# Nanobody substitutions against Elongin-B

Target, Elongin-B: MDVFLMIRRHKTTIFTDAKESTTVYELKRIVEGILKRPPEDQRLYKDDQLLDDGKTLGDSGFTNQTARPQAPATVGLAFRISDDAFEQLQVDPFSNPPELPDVMKPQDSGSTANEQSVQ

Starting nanobody, numbered sequentially like the target: QVQLVESGGGLVQAGGSLRLSCTASGYISVILPMAWYRQAPGKERELVAAIFMLGGTAYADSVKGRFTISRDNTKNTVSLQMDSLKPEDTAVYYCNALILLPESGETDDFWGQGTQVTVSS

In silico complex, binder last:
């Protein structure tokens, strides 16, 4: 099953697809390819919960139903700052919110479809 | 500066086909999802199709089975094949890309100027 994610740190956001069977470690390898930091220098979070490298995204609570293309799930990212320390997890608000995810719904239609797509 | 340039719009009879193309150029680190949106007069802009970095796609229900999104990362190009076109597909179609900017580390939306698609009955 596909999952769709926003991996977020400070002002940086990486939108990516993955599988429920993808491990947290494999997701760190994707981040490494983009941000050039190795997995041992990364911490990934769901909300405030540190994710375990050996678990799958599905086992970590990311499902096809909750991590959708127009409403991706957020994965927090923090980097190592020294041999003994990581920075605090910090995710800044969007300066210019992207259209994907679709966080704005039609104004004049009065549709309730937004609630179903955001789930 | 990053620019998105669309092409392939035009006038077509119902049942016909068009292929839209969009190329991103400029100083680009990583192109994340690419998408096509459309806006008909008096309506809100809506997602038509999106394609993520590893090939995952999403389609609006109204276009599933008729439209196909694809991307060529070597050319920074996204395409939309539109088959079995209907008059209700008439709109301005906009290319969108989320791009990680090399210097700021920020991820921003970029938009093309739009290309008109008109489907006559």
């Amino acid at each position: 099953m596909d999952v769709f994610l926003m991996i977020r740190r400070h002002k940086t956001t990486i939108f990516t697809d993955a599988k429920e069977s993808t491990t947290v470690y494999e997701l760190k390898r994707i981040v490494e390819g983009i941000l050039k930091r190795p997995p041992e220098d990364q911490r990934l979070y769901k909300d405030d919960q540190l994710l375990d490298d050996g678990k799958t995204l599905g086992d970590s609570g990311f499902t096809n139903q909750t991590a959708r293309p127009q409403a991706p799930a957020t994965v927090g990212l923090a980097f190592r700052i020294s041999d003994d320390a990581f920075e605090q997890l910090q995710v800044d608000p969007f300066s210019n919110p992207p259209e994907l995810p679709d966080v704005m719904k039609p104004q004049d239609s009065g549709s309730t479809a937004n609630e179903q797509s955001v789930q | 500066q990053v620019q998105l340039v669309e092409s392939g719009g035009g006038l077509v009879q119902a049942g016909g086909s068009l292929r839209l193309s969009c190329t991103a150029s400029g100083y680009i680190s990583v192109i994340l999802p690419m998408a096509w949106y459309r806006q008909a007069p008096g309506k809100e802009r809506e997602l038509v199709a999106a394609i993520f970095m590893l090939g995952g796609t999403a389609y609006a229900d109204s276009v599933k089975g008729r439209f196909t999104i694809s991307r060529d990362n070597t050319k920074n190009t996204v395409s939309l094949q539109m088959d079995s076109l209907k008059p209700e597909d008439t709109a301005v179609y906009y290319c969108n890309a989320l791009i990680l900017l090399p210097e700021s580390g920020e991820t921003d939306d970029f938009w093309g100027q739009g290309t008109q698609v008109t489907v006559s009955s």

All structures and outcomes here are computed by comparing predicted interfaces, not measured.

## p.Pro33Gly + p.Gly56Glu + p.Asp109Asn

Q: What do these substitutions do to predicted affinity for the target?

A: They reduce it sharply, and no reliable pose emerges. In the starting design, Pro33 in CDR1 rests on target Phe15, the backbone of Gly56 in CDR2 hydrogen-bonds to target Asp17, and Asp109 in CDR3 bonds to the backbone of target Glu99. A glutamate beside Asp17 may be repelled, but no substitution can be singled out.

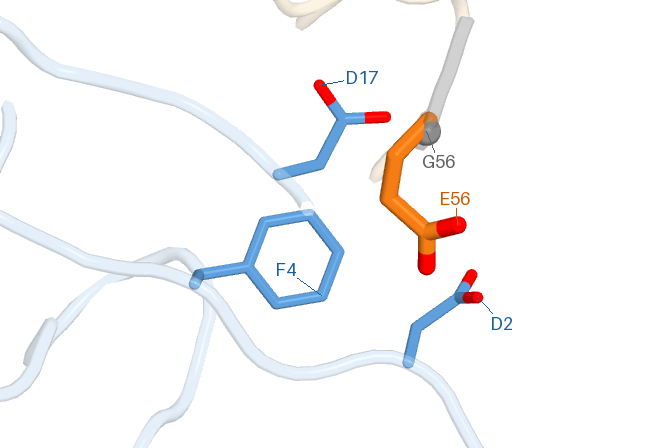
p.Gly56Glu overlaid on the earlier pose near target Asp2, Phe4 and Asp17, with the old side chain gray, the new orange and target residues blue. Each close-up shows one of several predicted models, with close polar atoms joined by dashes; only those that persist from model to model count as bonds in the text.

## p.Phe52Leu + p.Leu100Phe

Q: How would you characterise the predicted outcome of this pair?

A: Severely impaired binding, with no dependable pose. Phe52 in CDR2 lies against target Phe4, Phe15, Thr16, Asp17 and Pro69, whereas binder Leu100 in CDR3 only grazes the target. Losing the broad aromatic ring at 52 is a plausible cause.

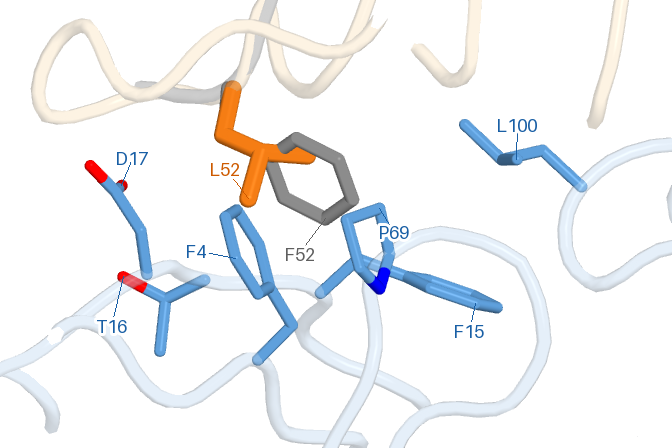
p.Phe52Leu overlaid on the earlier pose near target Phe4, Phe15 and Pro69.

## p.Phe52Trp + p.Gly105Leu

Q: Is this change predicted to be favourable for binding?

A: Yes, and the variant becomes the current lead. Trp52 keeps the phenylalanine's partners and also reaches target Pro72, suggesting that this patch accommodates a larger ring. Leu105 in CDR3 retains glycine's backbone hydrogen bond to target Thr12, although binder Glu106 loses its salt bridge to target Lys11. The credit belongs to the pair.

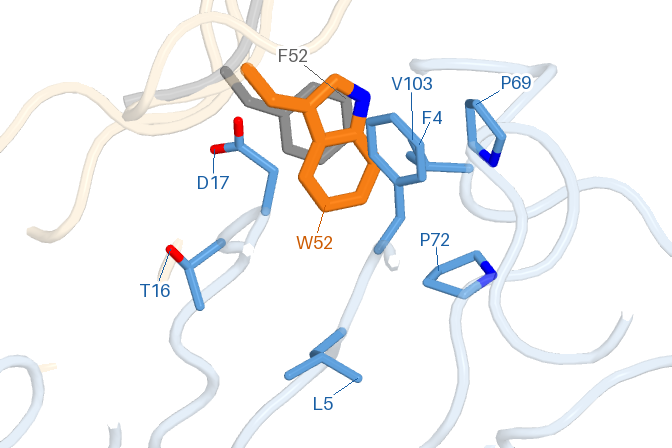
p.Phe52Trp with target Phe4, Asp17, Pro69 and Pro72.

## p.Leu54Pro + p.Thr57Glu + p.Asp109Glu

Q: Is modelled binding preserved in this variant?

A: No, it is greatly reduced, and the pose shifts. Proline has no amide hydrogen to donate, which may explain why position 54 in CDR2 loses its backbone bond to target Asp17. Trp52 also leaves target Phe4 and Thr16. Position 57 remains peripheral, and Glu109 keeps the aspartate's contacts.

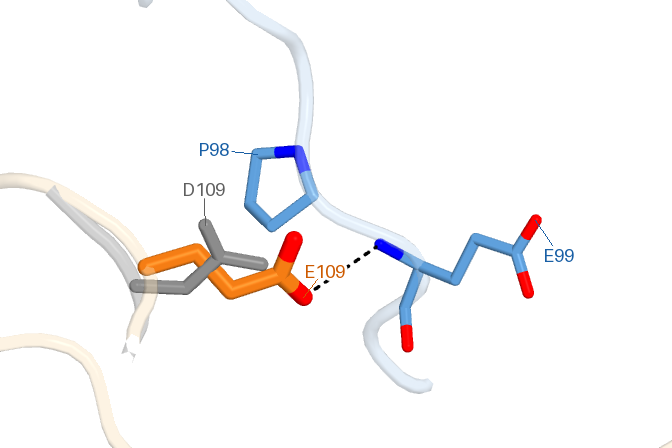
p.Asp109Glu near target Pro98 and Glu99, with the old binder overlaid on the new pose.

## p.Pro33Asp + p.Leu105Gly + p.Asp109Asn

Q: What do these substitutions do to the nanobody's expected binding?

A: They impair it heavily, leaving no trustworthy pose. Pro33 sits against target Phe15 and Leu100, a greasy setting likely to disfavour a charge. The variant also removes the leucine at 105 and neutralises Asp109 beside target Pro98, so the cause is uncertain.

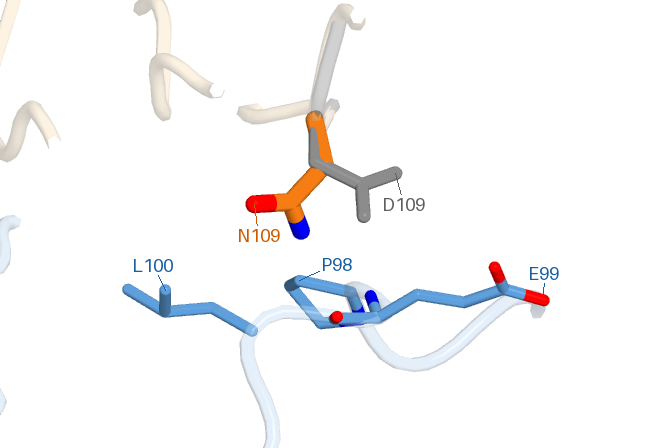
p.Asp109Asn overlaid on the earlier pose near target Pro98, Glu99 and Leu100.

## p.Leu32Asn

Q: Is this variant a predicted improvement or a regression from the current lead?

A: A regression. Leu32 in CDR1 covers target Ile14 and Phe15; asparagine instead hydrogen-bonds to the Phe15 backbone and to Asp17. Meanwhile, binder Met53 loses its packing and Gly55 its bond to target Asp17. The new polar bonds apparently do not repay these losses.

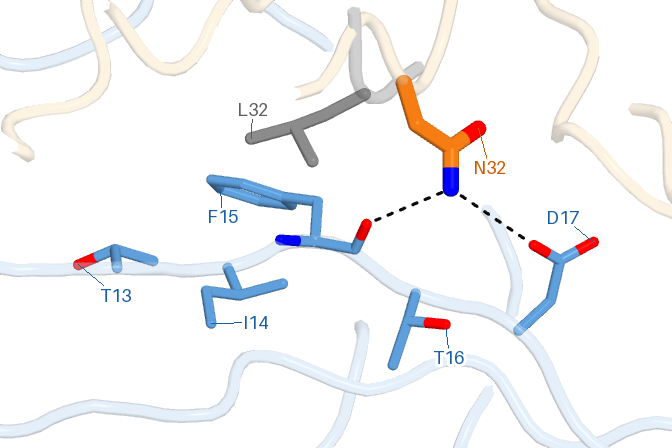
p.Leu32Asn with target Ile14, Phe15 and Asp17.

## p.Met53Thr

Q: What happens to predicted affinity with this substitution?

A: It falls. Met53 in CDR2 touches target Thr16 and reaches Ile34 on a helix. Threonine keeps Thr16 and the backbone bond to target Asp17 and adds a bond to the target Phe15 backbone, but misses Ile34. A small polar side chain may suit this partly hydrophobic spot less well.

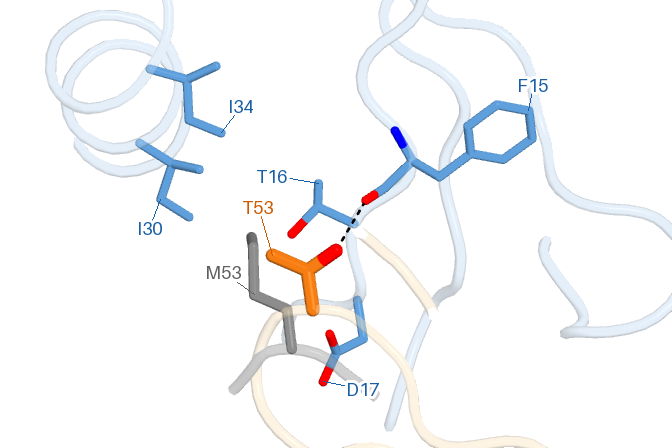
p.Met53Thr with target Phe15, Thr16, Asp17 and Ile34.

## p.Leu54Glu + p.Gly55Val + p.Leu98Phe

Q: How is binding expected to fare here?

A: It is badly impaired. Positions 54 and 55 keep their backbone bonds to target Asp17, but Glu54 brings a negative charge close to that aspartate, probably at a cost. Phe98 in CDR3 stays on target Phe15 and Pro98 while losing target Leu100. Binder Met53 loses its packing, and Arg45 its salt bridge to target Glu99.

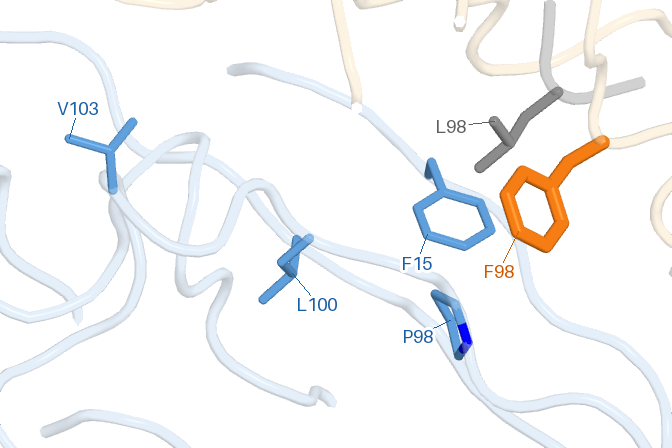
p.Leu98Phe with target Phe15, Pro98 and Leu100.

## p.Leu32Phe + p.Leu100Val

Q: Does this pair favour modelled binding?

A: No, it is strongly unfavourable. Phe32 keeps target Phe15 but loses Ile14. In a shifted pose, binder residue 100 moves from the fringe of target Thr12 and Ile34 onto Phe15 and Phe94. Binder Leu105 and Glu106 lose target Thr12 and Lys11, suggesting that CDR3 is displaced.

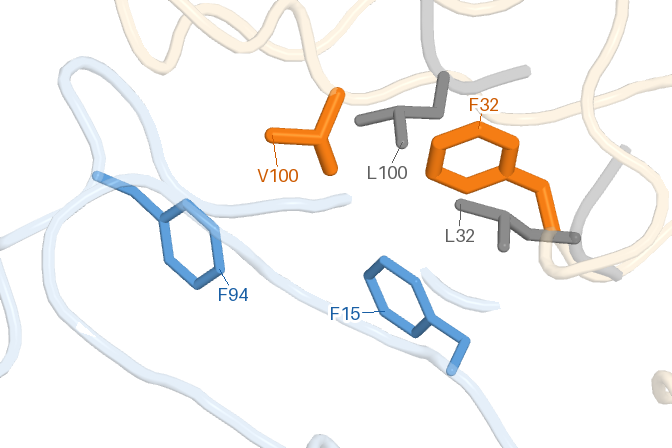
p.Leu100Val + p.Leu32Phe near target Phe15 and Phe94, with the old binder overlaid on the new pose.

## p.Leu32Phe + p.Leu54Asp

Q: Does predicted binding survive these substitutions intact?

A: No, it drops steeply, and the complex cannot be placed reliably. A rigid ring may fit poorly where Leu32 meets target Ile14 and Phe15, and Asp54 would put an acid where leucine lies against target Asp17. Either could contribute.

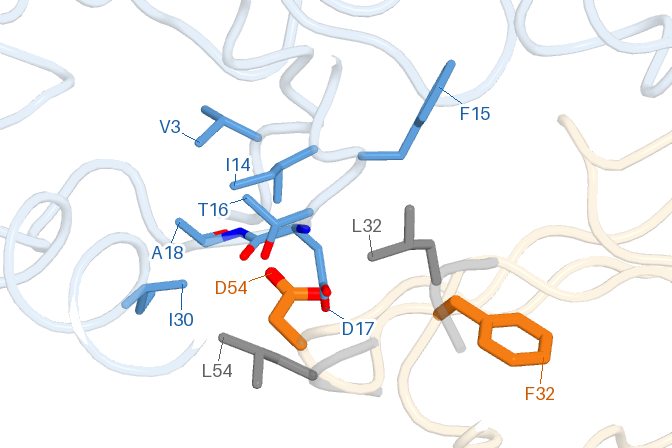
p.Leu54Asp + p.Leu32Phe overlaid on the earlier pose near target Ile14, Phe15 and Asp17.

## p.Thr57Gln + p.Leu98Lys + p.Leu100Val

Q: What effect does this combination have on computed binding?

A: It impairs it. Lys98 keeps target Phe15 but gives up target Pro98 and Leu100, nonpolar partners that probably prefer an uncharged neighbour. Binder Val100 makes no consistent contact, and Gln57, like the threonine before it, merely brushes the target.

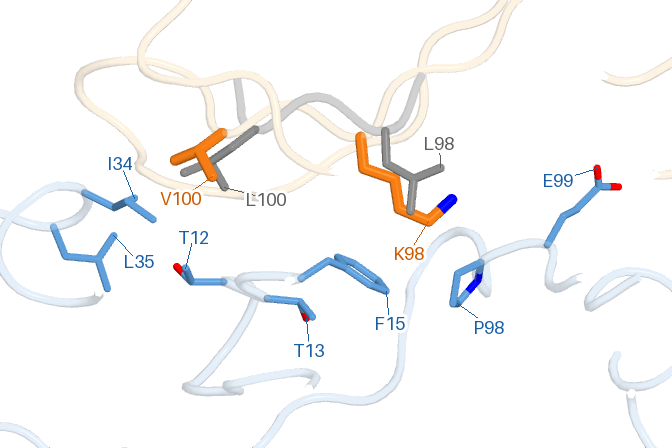
p.Leu98Lys + p.Leu100Val with target Thr12, Phe15, Ile34 and Pro98.

## p.Pro33Ser + p.Leu98Phe + p.Thr107Leu

Q: Is this a step forward or back from the current lead in predicted binding?

A: A large step back. Ser33 scarcely reaches target Phe15, where proline sat firmly. Leu107 in CDR3 gains packing but lacks the hydroxyl that likely made threonine's bond to the target Thr13 backbone. Phe98 trades target Leu100 for Glu99, while binder Asp109 and Trp111 lose their hold on that target loop.

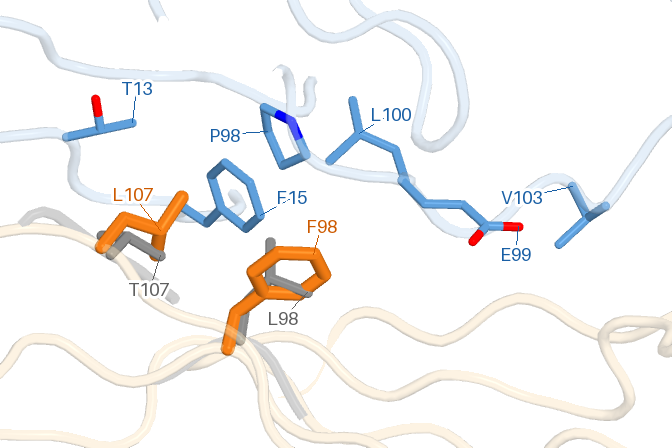
p.Leu98Phe + p.Thr107Leu with target Thr13, Phe15, Pro98 and Glu99.

## p.Leu100Glu + p.Glu106Trp

Q: What does this pair do to expected affinity?

A: It lowers it greatly, and the pose moves. Binder Glu100 places a charge near hydrophobic target Ile34 and Leu35. Position 106 leaves target Lys11 for Phe15 and Phe94, while binder Leu32 and Thr107 lose Phe15. The tryptophan may be competing for an already occupied surface.

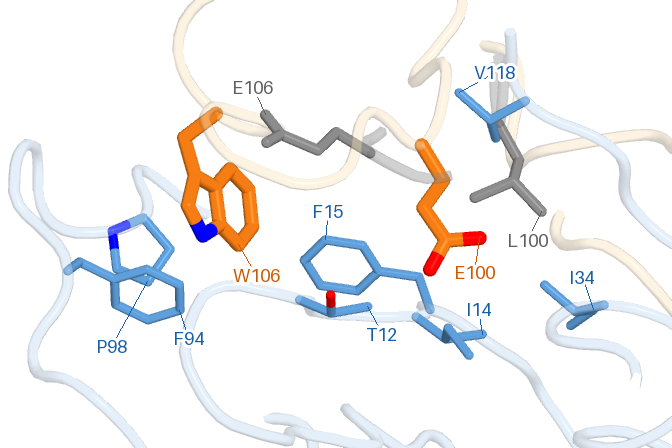
p.Glu106Trp + p.Leu100Glu near target Phe15, Ile34 and Phe94, with the old binder overlaid on the new pose.

## p.Met53Ile

Q: How would you describe the modelled outcome?

A: Essentially unchanged binding, so the current lead stays. Isoleucine keeps target Thr16 and the backbone bond to Asp17 but, like threonine, misses Ile34. That contact therefore seems dispensable, and threonine's setback more likely reflects its polarity or smaller size.

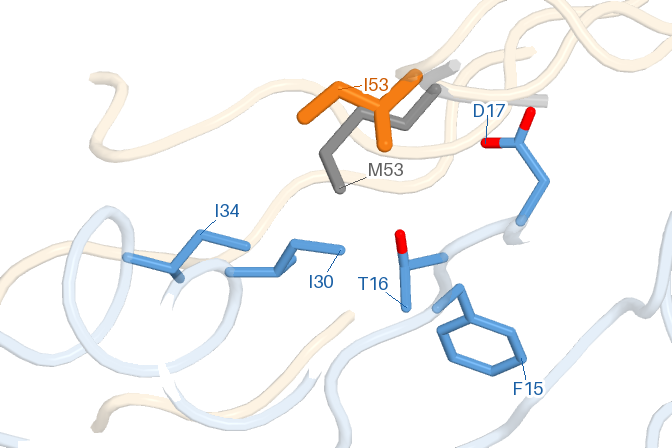
p.Met53Ile with target Thr16, Asp17 and Ile34.

## p.Pro33Ile

Q: Is this substitution expected to help binding?

A: Yes, and it joins the current lead. Ile33 keeps target Phe15 and exchanges target Leu100 for Pro101, while framework Leu47 gains target Val103. A larger hydrophobic side chain seems to fill this space better, consistent with the poor showing of variants carrying glycine, aspartate or serine here.

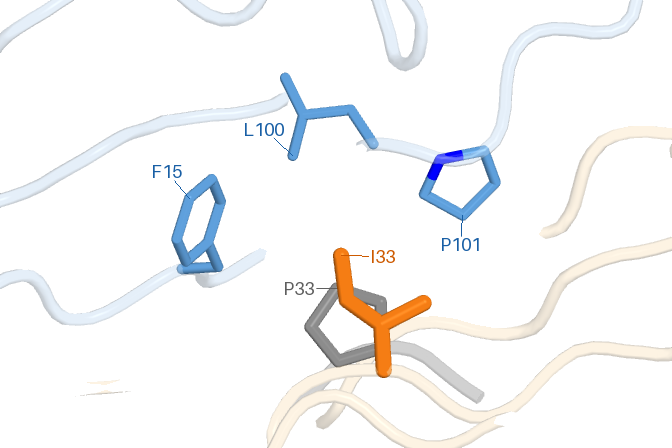
p.Pro33Ile with target Phe15, Leu100 and Pro101.

## p.Ser29Gly + p.Ala58Val + p.Leu98Phe

Q: Is predicted binding preserved with these substitutions?

A: Preserved and improved, making this the current lead. Position 29 in CDR1 has no lasting contact before or after. Val58 in CDR2 offers target Pro69 more nonpolar surface than alanine, and Phe98 keeps target Phe15 while swapping Pro98 for Leu100. Phe98 also appears in variants that fare badly, so its own contribution is unresolved.

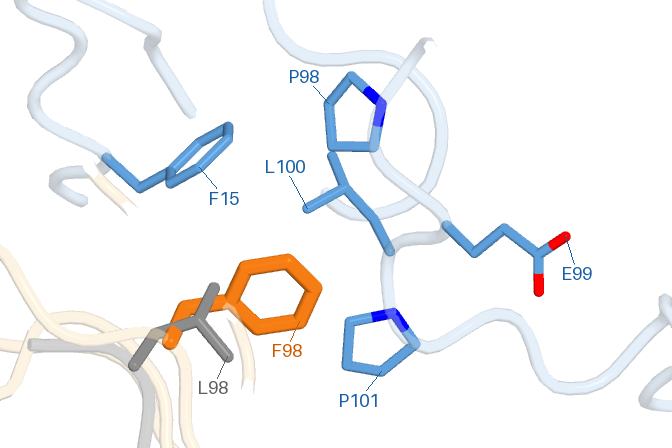
p.Leu98Phe with target Phe15, Pro98, Leu100 and Pro101.

## p.Ala50Leu + p.Phe98Trp + p.Leu105Tyr

Q: What do these substitutions do to modelled binding?

A: They impair it severely, and the pose changes. Position 50 in CDR2 loses target Pro101, and Trp98 leaves target Leu100 for Phe94 and Pro98. Binder Ile33 and Leu47 lose contacts with target residues 101–103, perhaps because the added bulk crowds that loop. Tyr105 keeps leucine's contacts with target Thr12 and Leu35.

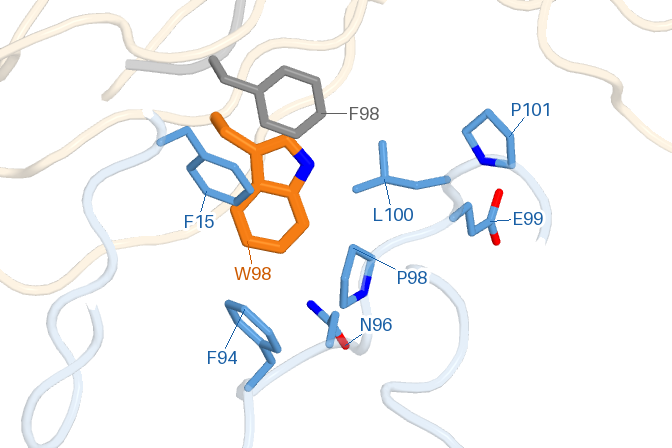
p.Phe98Trp with target Phe15, Phe94, Pro98 and Leu100.

## p.Leu32Arg + p.Leu105Ile

Q: Is this variant predicted to gain or lose ground against the current lead?

A: It loses much ground. Arg32 hydrogen-bonds to target Thr16 but abandons Ile14. Ile105 loses both target Leu35 and the backbone bond to Thr12, possibly because branching near the backbone alters the loop. The pose shifts, and binder Ile33 and Leu47 again lose contacts with target residues 101–103.

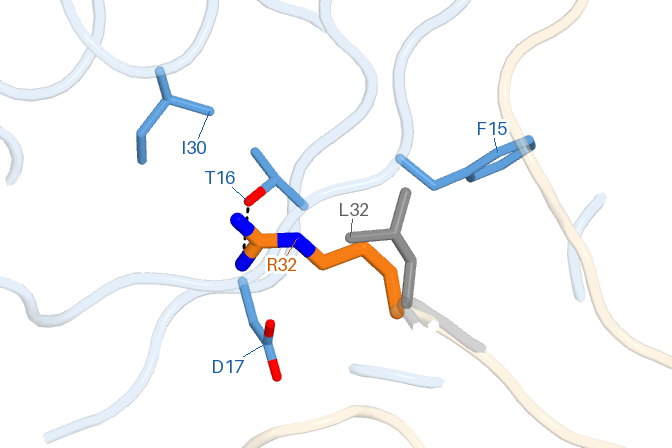
p.Leu32Arg near target Phe15, Thr16 and Asp17, with the old binder overlaid on the new pose.

## p.Gly56Asp + p.Leu100Ile

Q: What does this pair do to computed affinity?

A: It reduces it. Asp56 keeps the backbone bond to target Asp17 and adds packing on Phe4, but sits close to both target Asp2 and Asp17. Binder Ile100 remains as peripheral as leucine, so charge repulsion is the likelier explanation.

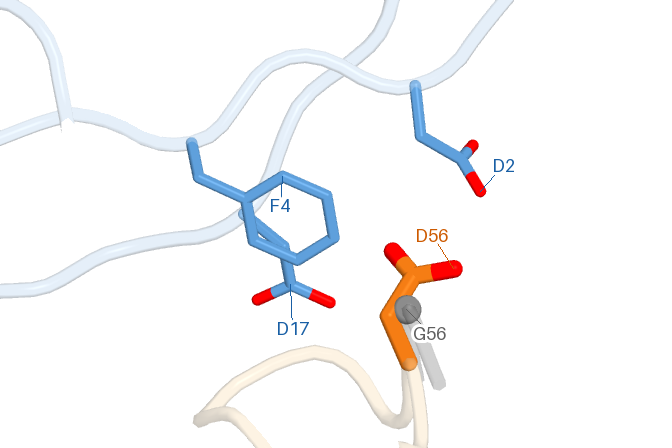
p.Gly56Asp with target Asp2, Phe4 and Asp17.

## The final design and what Elongin-B wants

The best design carries p.Ser29Gly + p.Pro33Ile + p.Phe52Trp + p.Ala58Val + p.Leu98Phe + p.Gly105Leu. Its modelled interface is confident, and it is predicted to bind far better than the start.

Final sequence: QVQLVESGGGLVQAGGSLRLSCTASGYIGVILIMAWYRQAPGKERELVAAIWMLGGTVYADSVKGRFTISRDNTKNTVSLQMDSLKPEDTAVYYCNAFILLPESLETDDFWGQGTQVTVSS

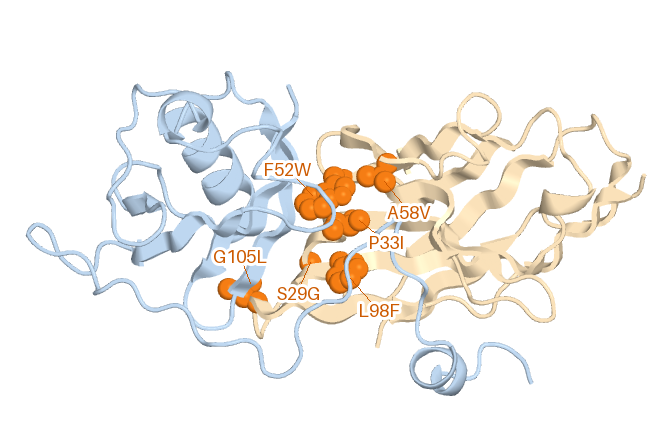
The whole final complex, with the target pale blue, the binder pale orange and side chains that differ from the start as orange spheres.

The predictions favour a hydrophobic cluster around target Phe15: binder Leu32, which also covers target Ile14, together with Ile33, Phe98 and a broad aromatic at 52 that spans to target Pro69 and Pro72. Binder Val58, Leu47 and a small Ala50 cover the neighbouring target loops, while position 53 accepts methionine or isoleucine.

The favoured polar anchors rely on backbone atoms: binder residues 53–56 bond to target Asp17, Leu105 to target Thr12, and Thr107 to the target Thr13 backbone.

Judging partly from combined substitutions, the predictions argue against acids at binder positions 54 and 56, proline at 54, small or charged residues at 33, a charge at 98, and further bulk at 50 and 98 together. Every replacement tried for Leu32 accompanies weaker predicted binding, even when it adds hydrogen bonds.